What makes a better binder for Streptomyces ScpB? A step-by-step walkthrough

The target is ScpB, a subunit of the SMC-Scp complex from Streptomyces; the chain used here may be only one domain of it.

Target sequence: MGCDEVLALLREREAACRREAERLRGEAERIAGLLVVCEQELARVATACQVVGELPAAHGEAGSGRGRLPAPRAEVSGTVGSQAAEGSGEFTGRMLGVLAAYAGPVRCRQVVEGLGLEAVPREVERVRHQLKKAAAAGRVVQTPGGLFTLARGGAAARG

Starting binder, a 90-residue minibinder: NIFKEDKKEIKRQKKEMLKVYEYAVMYGGDKLYKLVMDWFQLAKQELELIELIKKDPKNRKRLLNKYENVRLSRRSTYSILKLIYAAAQQ

Here is the predicted structure of the unmutated complex.
């Protein structure tokens, strides 16, 4: 077997090894990506367990599911379930009152602060959602630039 | 067209996730809000990757791998959110 034949065989083996190394590296990268997905899922599951554990149903029989509590008055107990809907209307009323206290249009964050709420992303979005709903109902005016003020006739009190 | 079915799934899930979003914003708390926003971000990333794959054939294999990982995360996040929302509705 001549030197040229040996070199040709070695070059073929070298090419095969390079192809296999490339394949294995690609597989390692794919597996690493799947591990990241799994780790992110584990983090989301941990958060989900906290959310479920904080649900009113997990605690909430202490407040409303205790219909057998001694002396729950019917008017008090009966309205607890509807308190969320009335709380939403009460929240809207407080929000409009805060707007009435400002001399001109204000940013959503100023309304959040006027309500005594911490300006975390969800609370800001909650207030923005309610302001836009009130604007659609004609009680609030949203100006260019995302400012809000009371519409005429939307004032809580004339003075 | 494998992407057509995937886009259809995202559209169906989005209708459900908008309901979870409204619940999270009004009642569900900051942790649930963050989880549902993760779903919307993952869905957005998935759709963006579909368009990139169509436009960039040189990077198709790498982009497909990233797309599949994002898709797995979106589907997993959706499944988790459905469990939470079902529990919240009881």

Every structure and every outcome described below is computed by a model; none of it has been measured in an experiment.

Q: Step 1 makes two mutations in the starting binder, M26Y + K31N. M26, in helix 1, rests against target Q130. K31, in helix 2, sits against target T47 and Q50 and forms a salt bridge with target E54. Does the pair help?

A: It is predicted to be deleterious, so the start remains the running best. The binder shifts on the target. Y26 now contacts target P70 and R109, with a backbone H-bond to R109, while N31 keeps T47 and H-bonds to E54 and to the backbone of P144. Both new residues find partners, so the contacts don't explain the result.

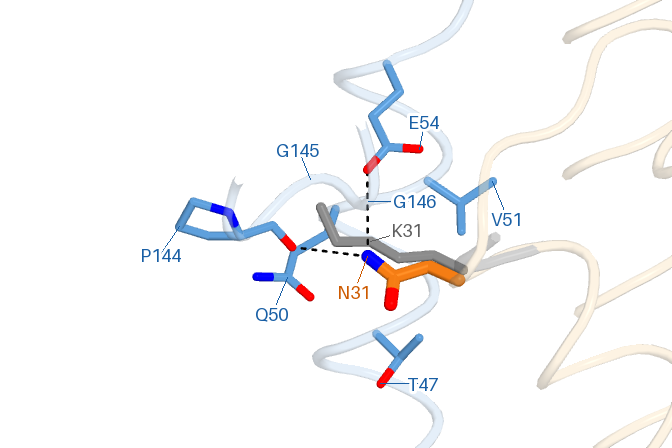
Close-up of K31N, with the old side chain in gray, the new one in orange and target residues T47, Q50, V51, E54, P144, G145 and G146 in blue. Each close-up shows one of several predicted models, with close polar atoms joined by dashes; the description keeps to bonds found in a majority of the models.

Q: Step 2 tries Y27S + L32S + L42M on the same starting binder. Y27 (helix 1) only grazes target R122, L32 (helix 2) sits against target V51, and L42 (helix 2) lies at the edge of target R44. What happens when two of these side chains become small and polar?

A: Predicted affinity is much lower, and the running best stands. The binder adopts a different pose, in which S27 has no lasting target contact, S32 only brushes V51, and M42 gains contact with R44. With three mutations and a new pose, the contacts don't show which change matters most.

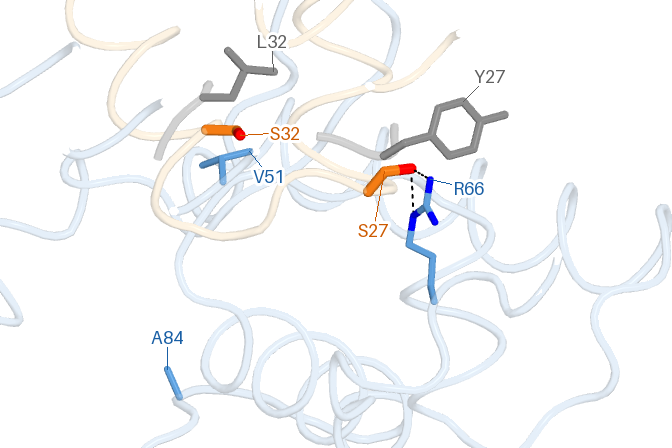
Close-up of Y27S and L32S, with target residues V51, R66 and A84.

Q: Step 3 combines Y21H + V25R + D30Q, again on the start. In helix 1, Y21 H-bonds to target E125, and V25 contacts target E125 and R126 while its backbone H-bonds to target R122. D30, at the start of helix 2, forms a salt bridge with target R122. How does the trio fare?

A: The set is predicted to weaken binding, and the start is kept. The pose shifts and all three positions lose their steady target contacts; M26 lets go of Q130 and Y33 of R122. One likely factor is charge: glutamine is neutral, so Q30 cannot form the salt bridge that D30 made with an arginine.

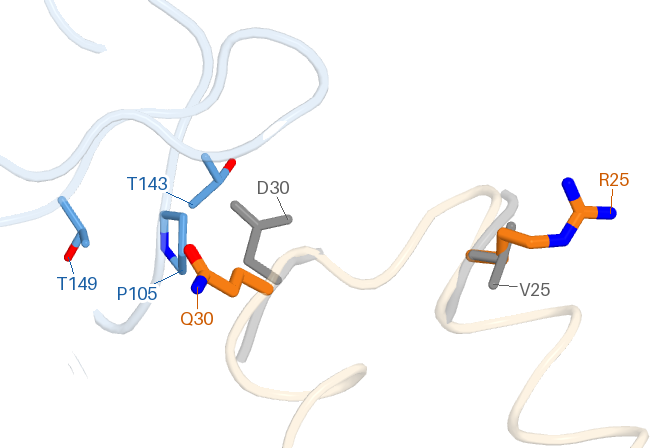
Close-up of V25R and D30Q, with target residues P105, T143 and T149.

Q: Step 4 is Y33W + L72K. Y33, in helix 2, contacts target R122 and E125. L72, in helix 3, lies near target L34 and V37 without a firm contact. Would a larger aromatic and a new positive charge be an improvement?

A: Predicted affinity is lower, so the start still leads. After another shift in pose, neither W33 nor K72 holds a steady target contact, and D30 and D38 lose their contacts with R122 and R44. Lysine's charge probably suits the greasy neighborhood of L34 and V37 poorly, though the effect of W33 can't be separated from it.

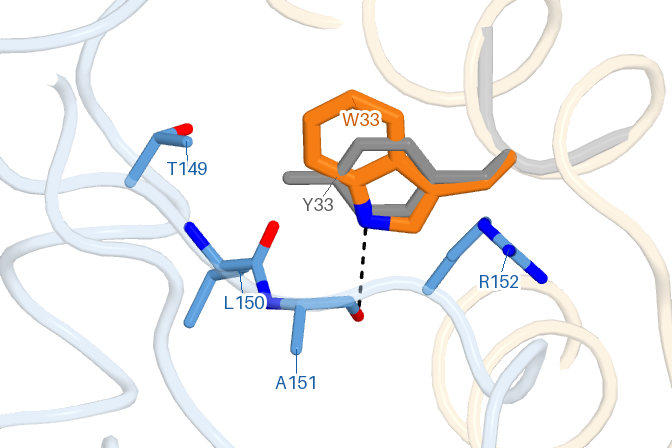
Close-up of Y33W, with target residues T149, L150, A151 and R152.

Q: Step 5 is Y21T + Y27D + K31A, still on the start. Y21 H-bonds to target E125, Y27 only grazes target R122, and K31 contacts target T47 and Q50 and pairs with E54. Can the binder afford to give these up?

A: It can, according to the model: the trio is predicted to be beneficial and becomes the running best. The pose shifts. T21 touches nothing steadily and A31 rests on G145, but D27 forms a salt bridge with target R109 and a backbone H-bond to R107. M26 also reaches V120 and P121. An acid beside a basic patch is a plausible source of the gain, though the three mutations are not tested apart.

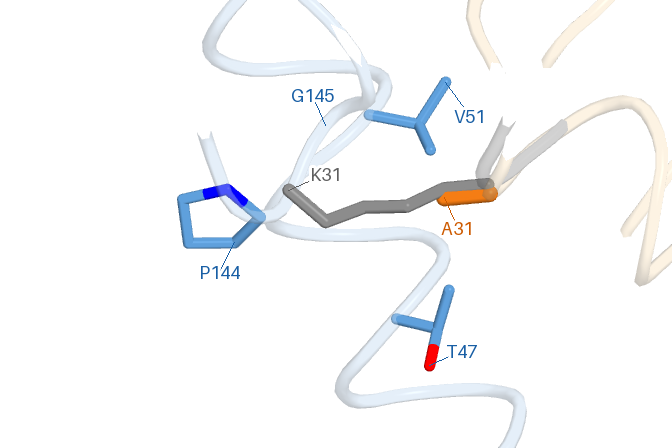
Close-up of K31A, with target residues T47, V51, P144 and G145.

Q: Step 6 adds L18K + G29S + K34Q to the new running best. L18 (helix 1) and K34 (helix 2) have no steady target contact, while G29, in the loop between helices 1 and 2, skims target R107, G145 and G146. Is there anything to gain here?

A: Yes; the set is predicted to strengthen binding and is carried forward. S29 H-bonds to the backbone of G145 and sits against G146. K18 still touches nothing, and Q34 only grazes K132. Elsewhere, D30 meets F148 and Y33 H-bonds to E125, while D38 loses its salt bridge with R44. Serine's small polar side chain, which glycine lacks, may contribute.

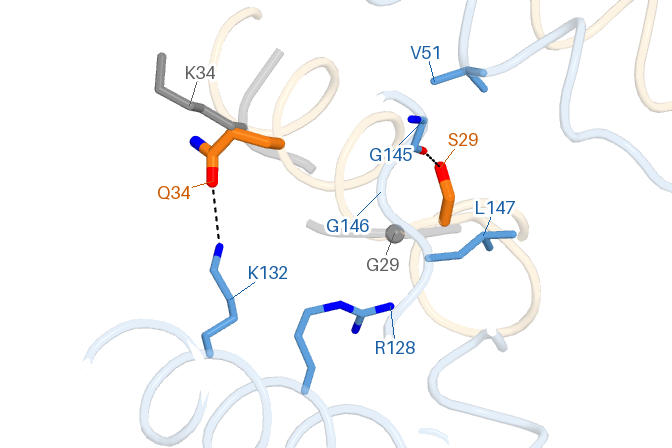
Close-up of G29S and K34Q, with target residues V51, R128, K132, G145, G146 and L147.

Q: Step 7 tests D30Q + N65W. In the running best, D30 forms salt bridges with target R128 and K132, H-bonds to Q142, and shares a backbone H-bond with G146. N65, in helix 3, barely reaches target R30. What does neutralizing D30 do in this setting?

A: The pair is predicted to be strongly deleterious and is dropped. The model no longer places the binder reliably, so there are no new contacts to interpret. Glutamine has a similar shape to an acid but no charge, so losing the attraction to R128 and K132 is a reasonable suspect; N65W may also play a part.

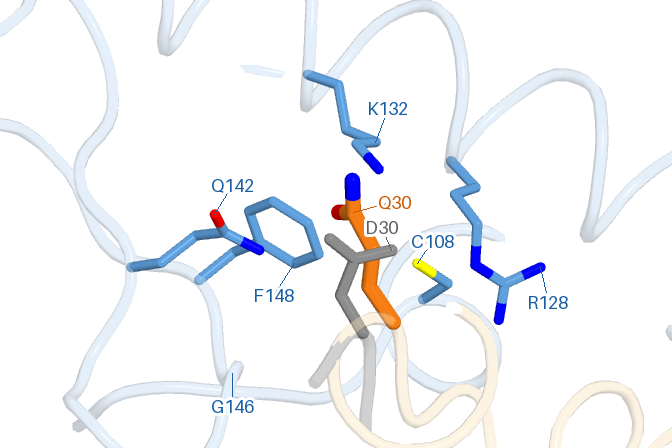
Close-up of D30Q laid onto the earlier design's pose, with target residues C108, R128, K132, Q142, G146 and F148.

Q: Step 8 swaps two greasy residues for methionine, L35M + I80M. L35 (helix 2) contacts target R44, and I80 (helix 3) contacts R44 and V45. Does a more flexible side chain fit as well?

A: Predicted affinity is far lower, and the running best is unchanged. M35 contacts R44 and T47, whereas M80 keeps only V45. S29 also loses G145 and G146, and D30 its backbone H-bond with G146. Those losses may matter, but the local changes look too small to account for so large a drop.

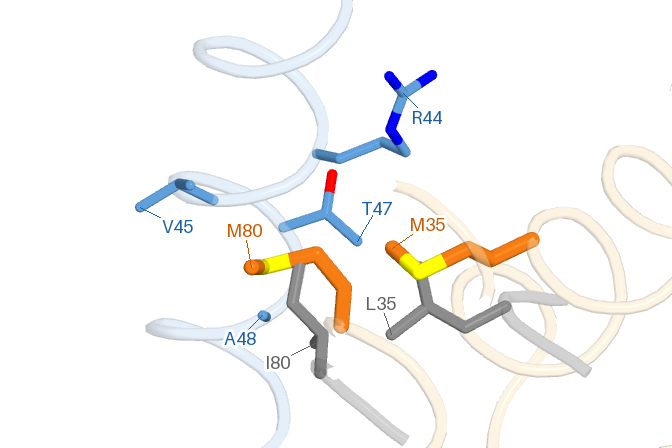
Close-up of L35M and I80M, with target residues R44, V45, T47 and A48.

Q: Step 9 is S29N + Y33D. S29 H-bonds to the backbone of target G145 and sits against G146; Y33 H-bonds to target E125 and also contacts R128. Could a longer amide and an acid do these jobs?

A: The model says no: together they are predicted to weaken binding greatly, and they are not kept. N29 retains the G145 H-bond but not the G146 contact. D33 gains a salt bridge with R128 yet loses E125, perhaps because two negative charges repel.

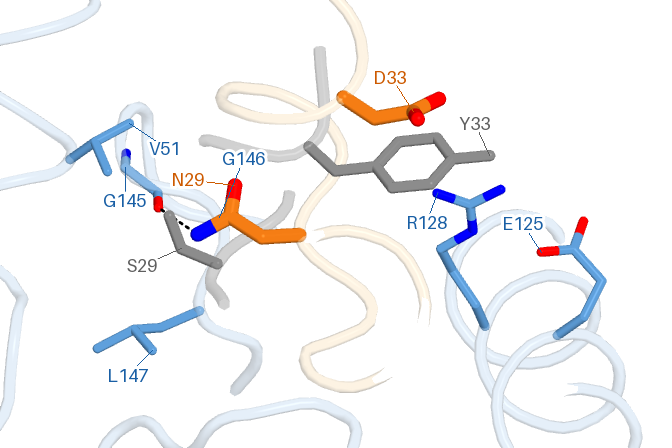
Close-up of S29N and Y33D, with target residues V51, E125, R128, G145, G146 and L147.

Q: Step 10 brings G28P + A31K + S76R. G28, in the loop, grazes target R107 and R128. A31 rests on target G145, and S76, in helix 3, H-bonds to target E41. Do a rigid loop residue and two positive charges help?

A: The trio is predicted to be highly deleterious, and the running best holds. K31 moves to T47 and Q50, and R76 gains a salt bridge with E41, so a new charge pair is no guarantee of success. The pose shifts, and V25 and D27 lose their backbone H-bonds to R128 and R107. Proline's rigidity next to these residues may be one cause.

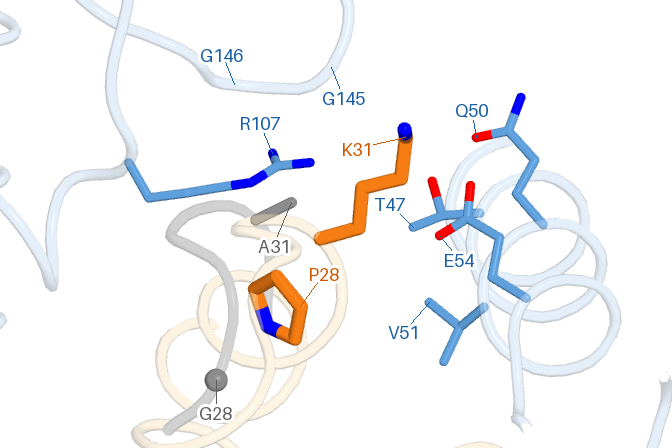
Close-up of G28P and A31K, with target residues T47, Q50, V51, E54, R107, G145 and G146.

Q: Step 11 is A24P + I84M. A24, in helix 1, makes a backbone H-bond to target R128; I84, in helix 3, sits against target A48 and V51. What is the effect?

A: Binding is predicted to weaken by a wide margin, and the pair is set aside. No reliable placement emerges, so contacts cannot be compared. Proline commonly disrupts helices, which makes A24P a likely contributor, but I84M is not cleared.

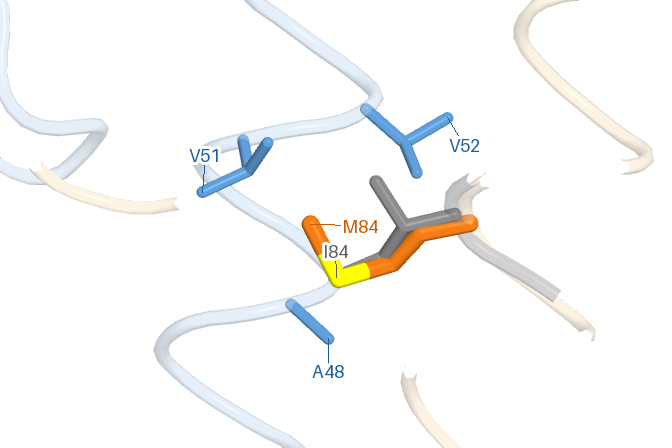
Close-up of I84M laid onto the earlier design's pose, with target residues A48, V51 and V52.

Q: Step 12 is L32N + Q89M. L32, in helix 2, now only brushes target V51, and Q89, near the end of helix 3, has no steady target contact. Can mutations at such quiet positions matter?

A: This pair is predicted to be beneficial and becomes the running best. N32 still only brushes V51 and M89 touches nothing steadily. The one visible gain is elsewhere: D38 regains its salt bridge with R44. That may help, but the contacts don't reveal how either mutation would bring it about.

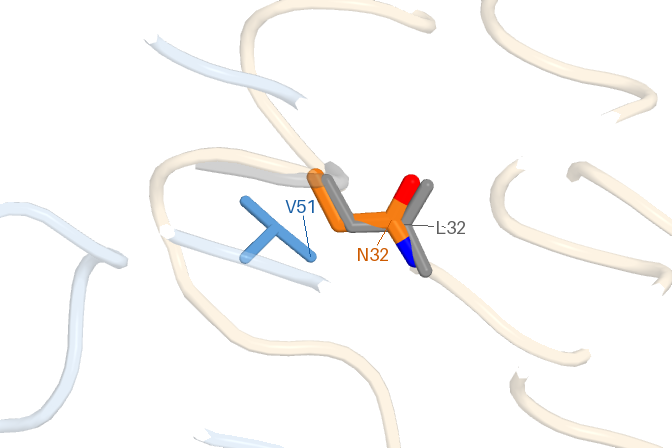
Close-up of L32N, with target residue V51.

Q: Step 13 is V25K + L35H + I84V. V25 contacts target E125 and makes a backbone H-bond to R128, L35 contacts R44, and I84 contacts A48 and V51. Does a lysine facing E125 pay off?

A: Not in this company: predicted affinity is much lower, and the running best stays. K25 does form a salt bridge with E125, H35 adds T47, and V84 keeps both its partners. However, S29 and D30 lose contacts with G146, and D27 trades its R109 salt bridge for one with R107. The lost G146 contacts may contribute; the mutated positions themselves don't explain the fall.

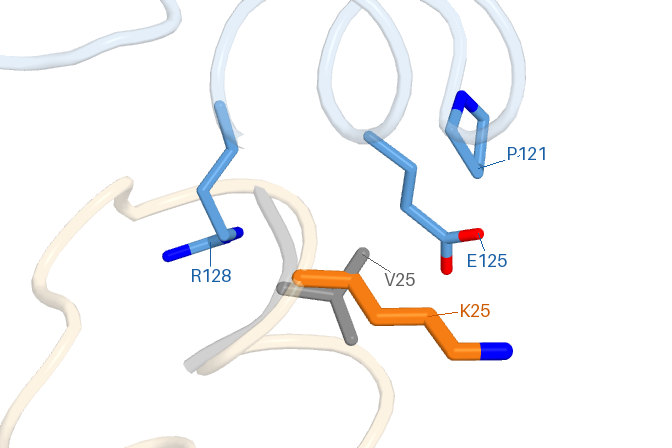
Close-up of V25K, with target residues P121, E125 and R128.

Q: Step 14 is Y23L + S29D + A31E. Y23, in helix 1, skims target L55; S29 holds target G145 and G146; A31 rests on G145. How do two added acids behave here?

A: The trio is predicted to be severely deleterious and is rejected. The model gives no dependable placement. E31 may be repelled by target E54, the residue K31 paired with at the start, but the three mutations cannot be separated.

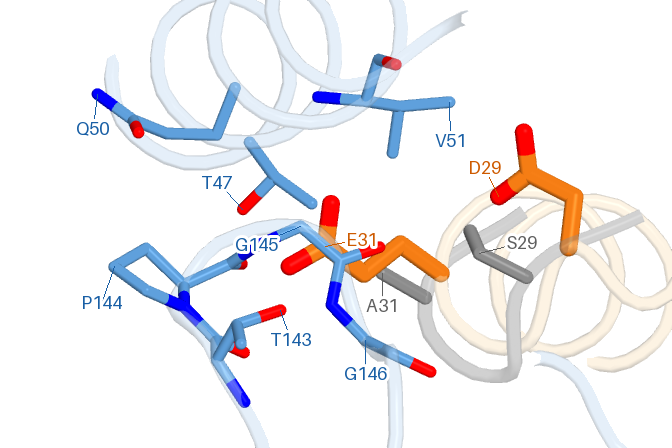
Close-up of S29D and A31E laid onto the earlier design's pose, with target residues T47, Q50, V51, T143, P144, G145 and G146.

Q: Step 15 is D27N + D30M + I80L. D27 forms a salt bridge with target R109 and a backbone H-bond to R107. D30 pairs with R128 and K132, and I80 contacts R44 and V45. What if both acids go?

A: Predicted affinity is far lower, and the mutations are discarded. The binder again lacks a trustworthy placement. Removing two negative charges that face basic target residues is the likeliest reason, with I80L's share unknown.

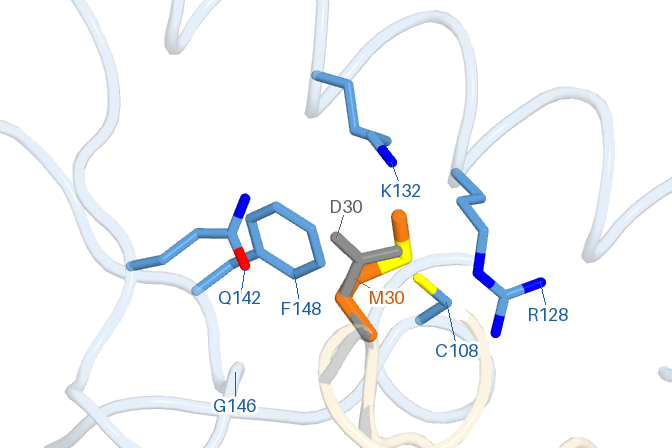
Close-up of D30M laid onto the earlier design's pose, with target residues C108, R128, K132, Q142, G146 and F148.

The overall best is therefore the design from step 12, which carries the mutations of steps 5, 6 and 12. Its predicted affinity is far higher than the start's.

Best design: NIFKEDKKEIKRQKKEMKKVTEYAVMDGSDANYQLVMDWFQLAKQELELIELIKKDPKNRKRLLNKYENVRLSRRSTYSILKLIYAAAMQ

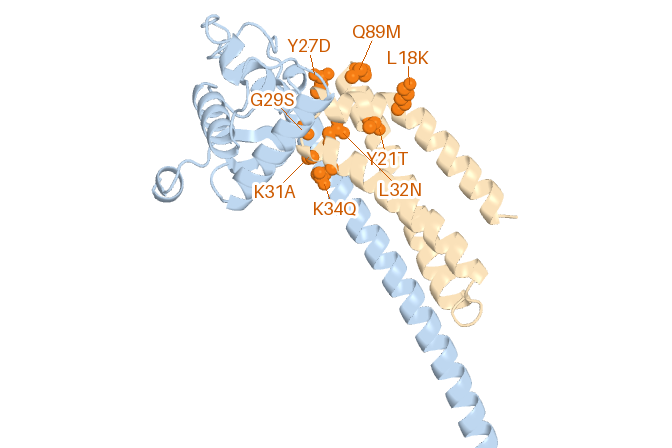
The whole complex, with the target in pale blue, the binder in pale orange and the side chains that differ from the start as orange spheres.

What does this target want from a binder? The predictions favor acids facing its basic patch: D27 near R107 and R109, and D30 near R128 and K132. Every set that removes D30's charge does worse, though always with other mutations alongside. Between them, a small polar S29 suits G145 and G146, and the sets that put N or D there fail. At 31, small A is favored; the sets with N, K or E all lose. Y33 is best kept for E125 and R128, since the sets with W or D do worse. On the other face, L35, I80 and I84 offer greasy contact around R44, V45, A48 and V51, and even modest swaps there accompany large losses. D38 and S76 add polar contacts to R44 and E41. Avoid proline at 24 or 28, and don't count on an extra salt bridge: K25, D33 and R76 each gain one in sets that still fail. Position 32 stays open, as S appears in a losing set and N in a winning one. Because mutations were always tested together, these are leanings, not proofs.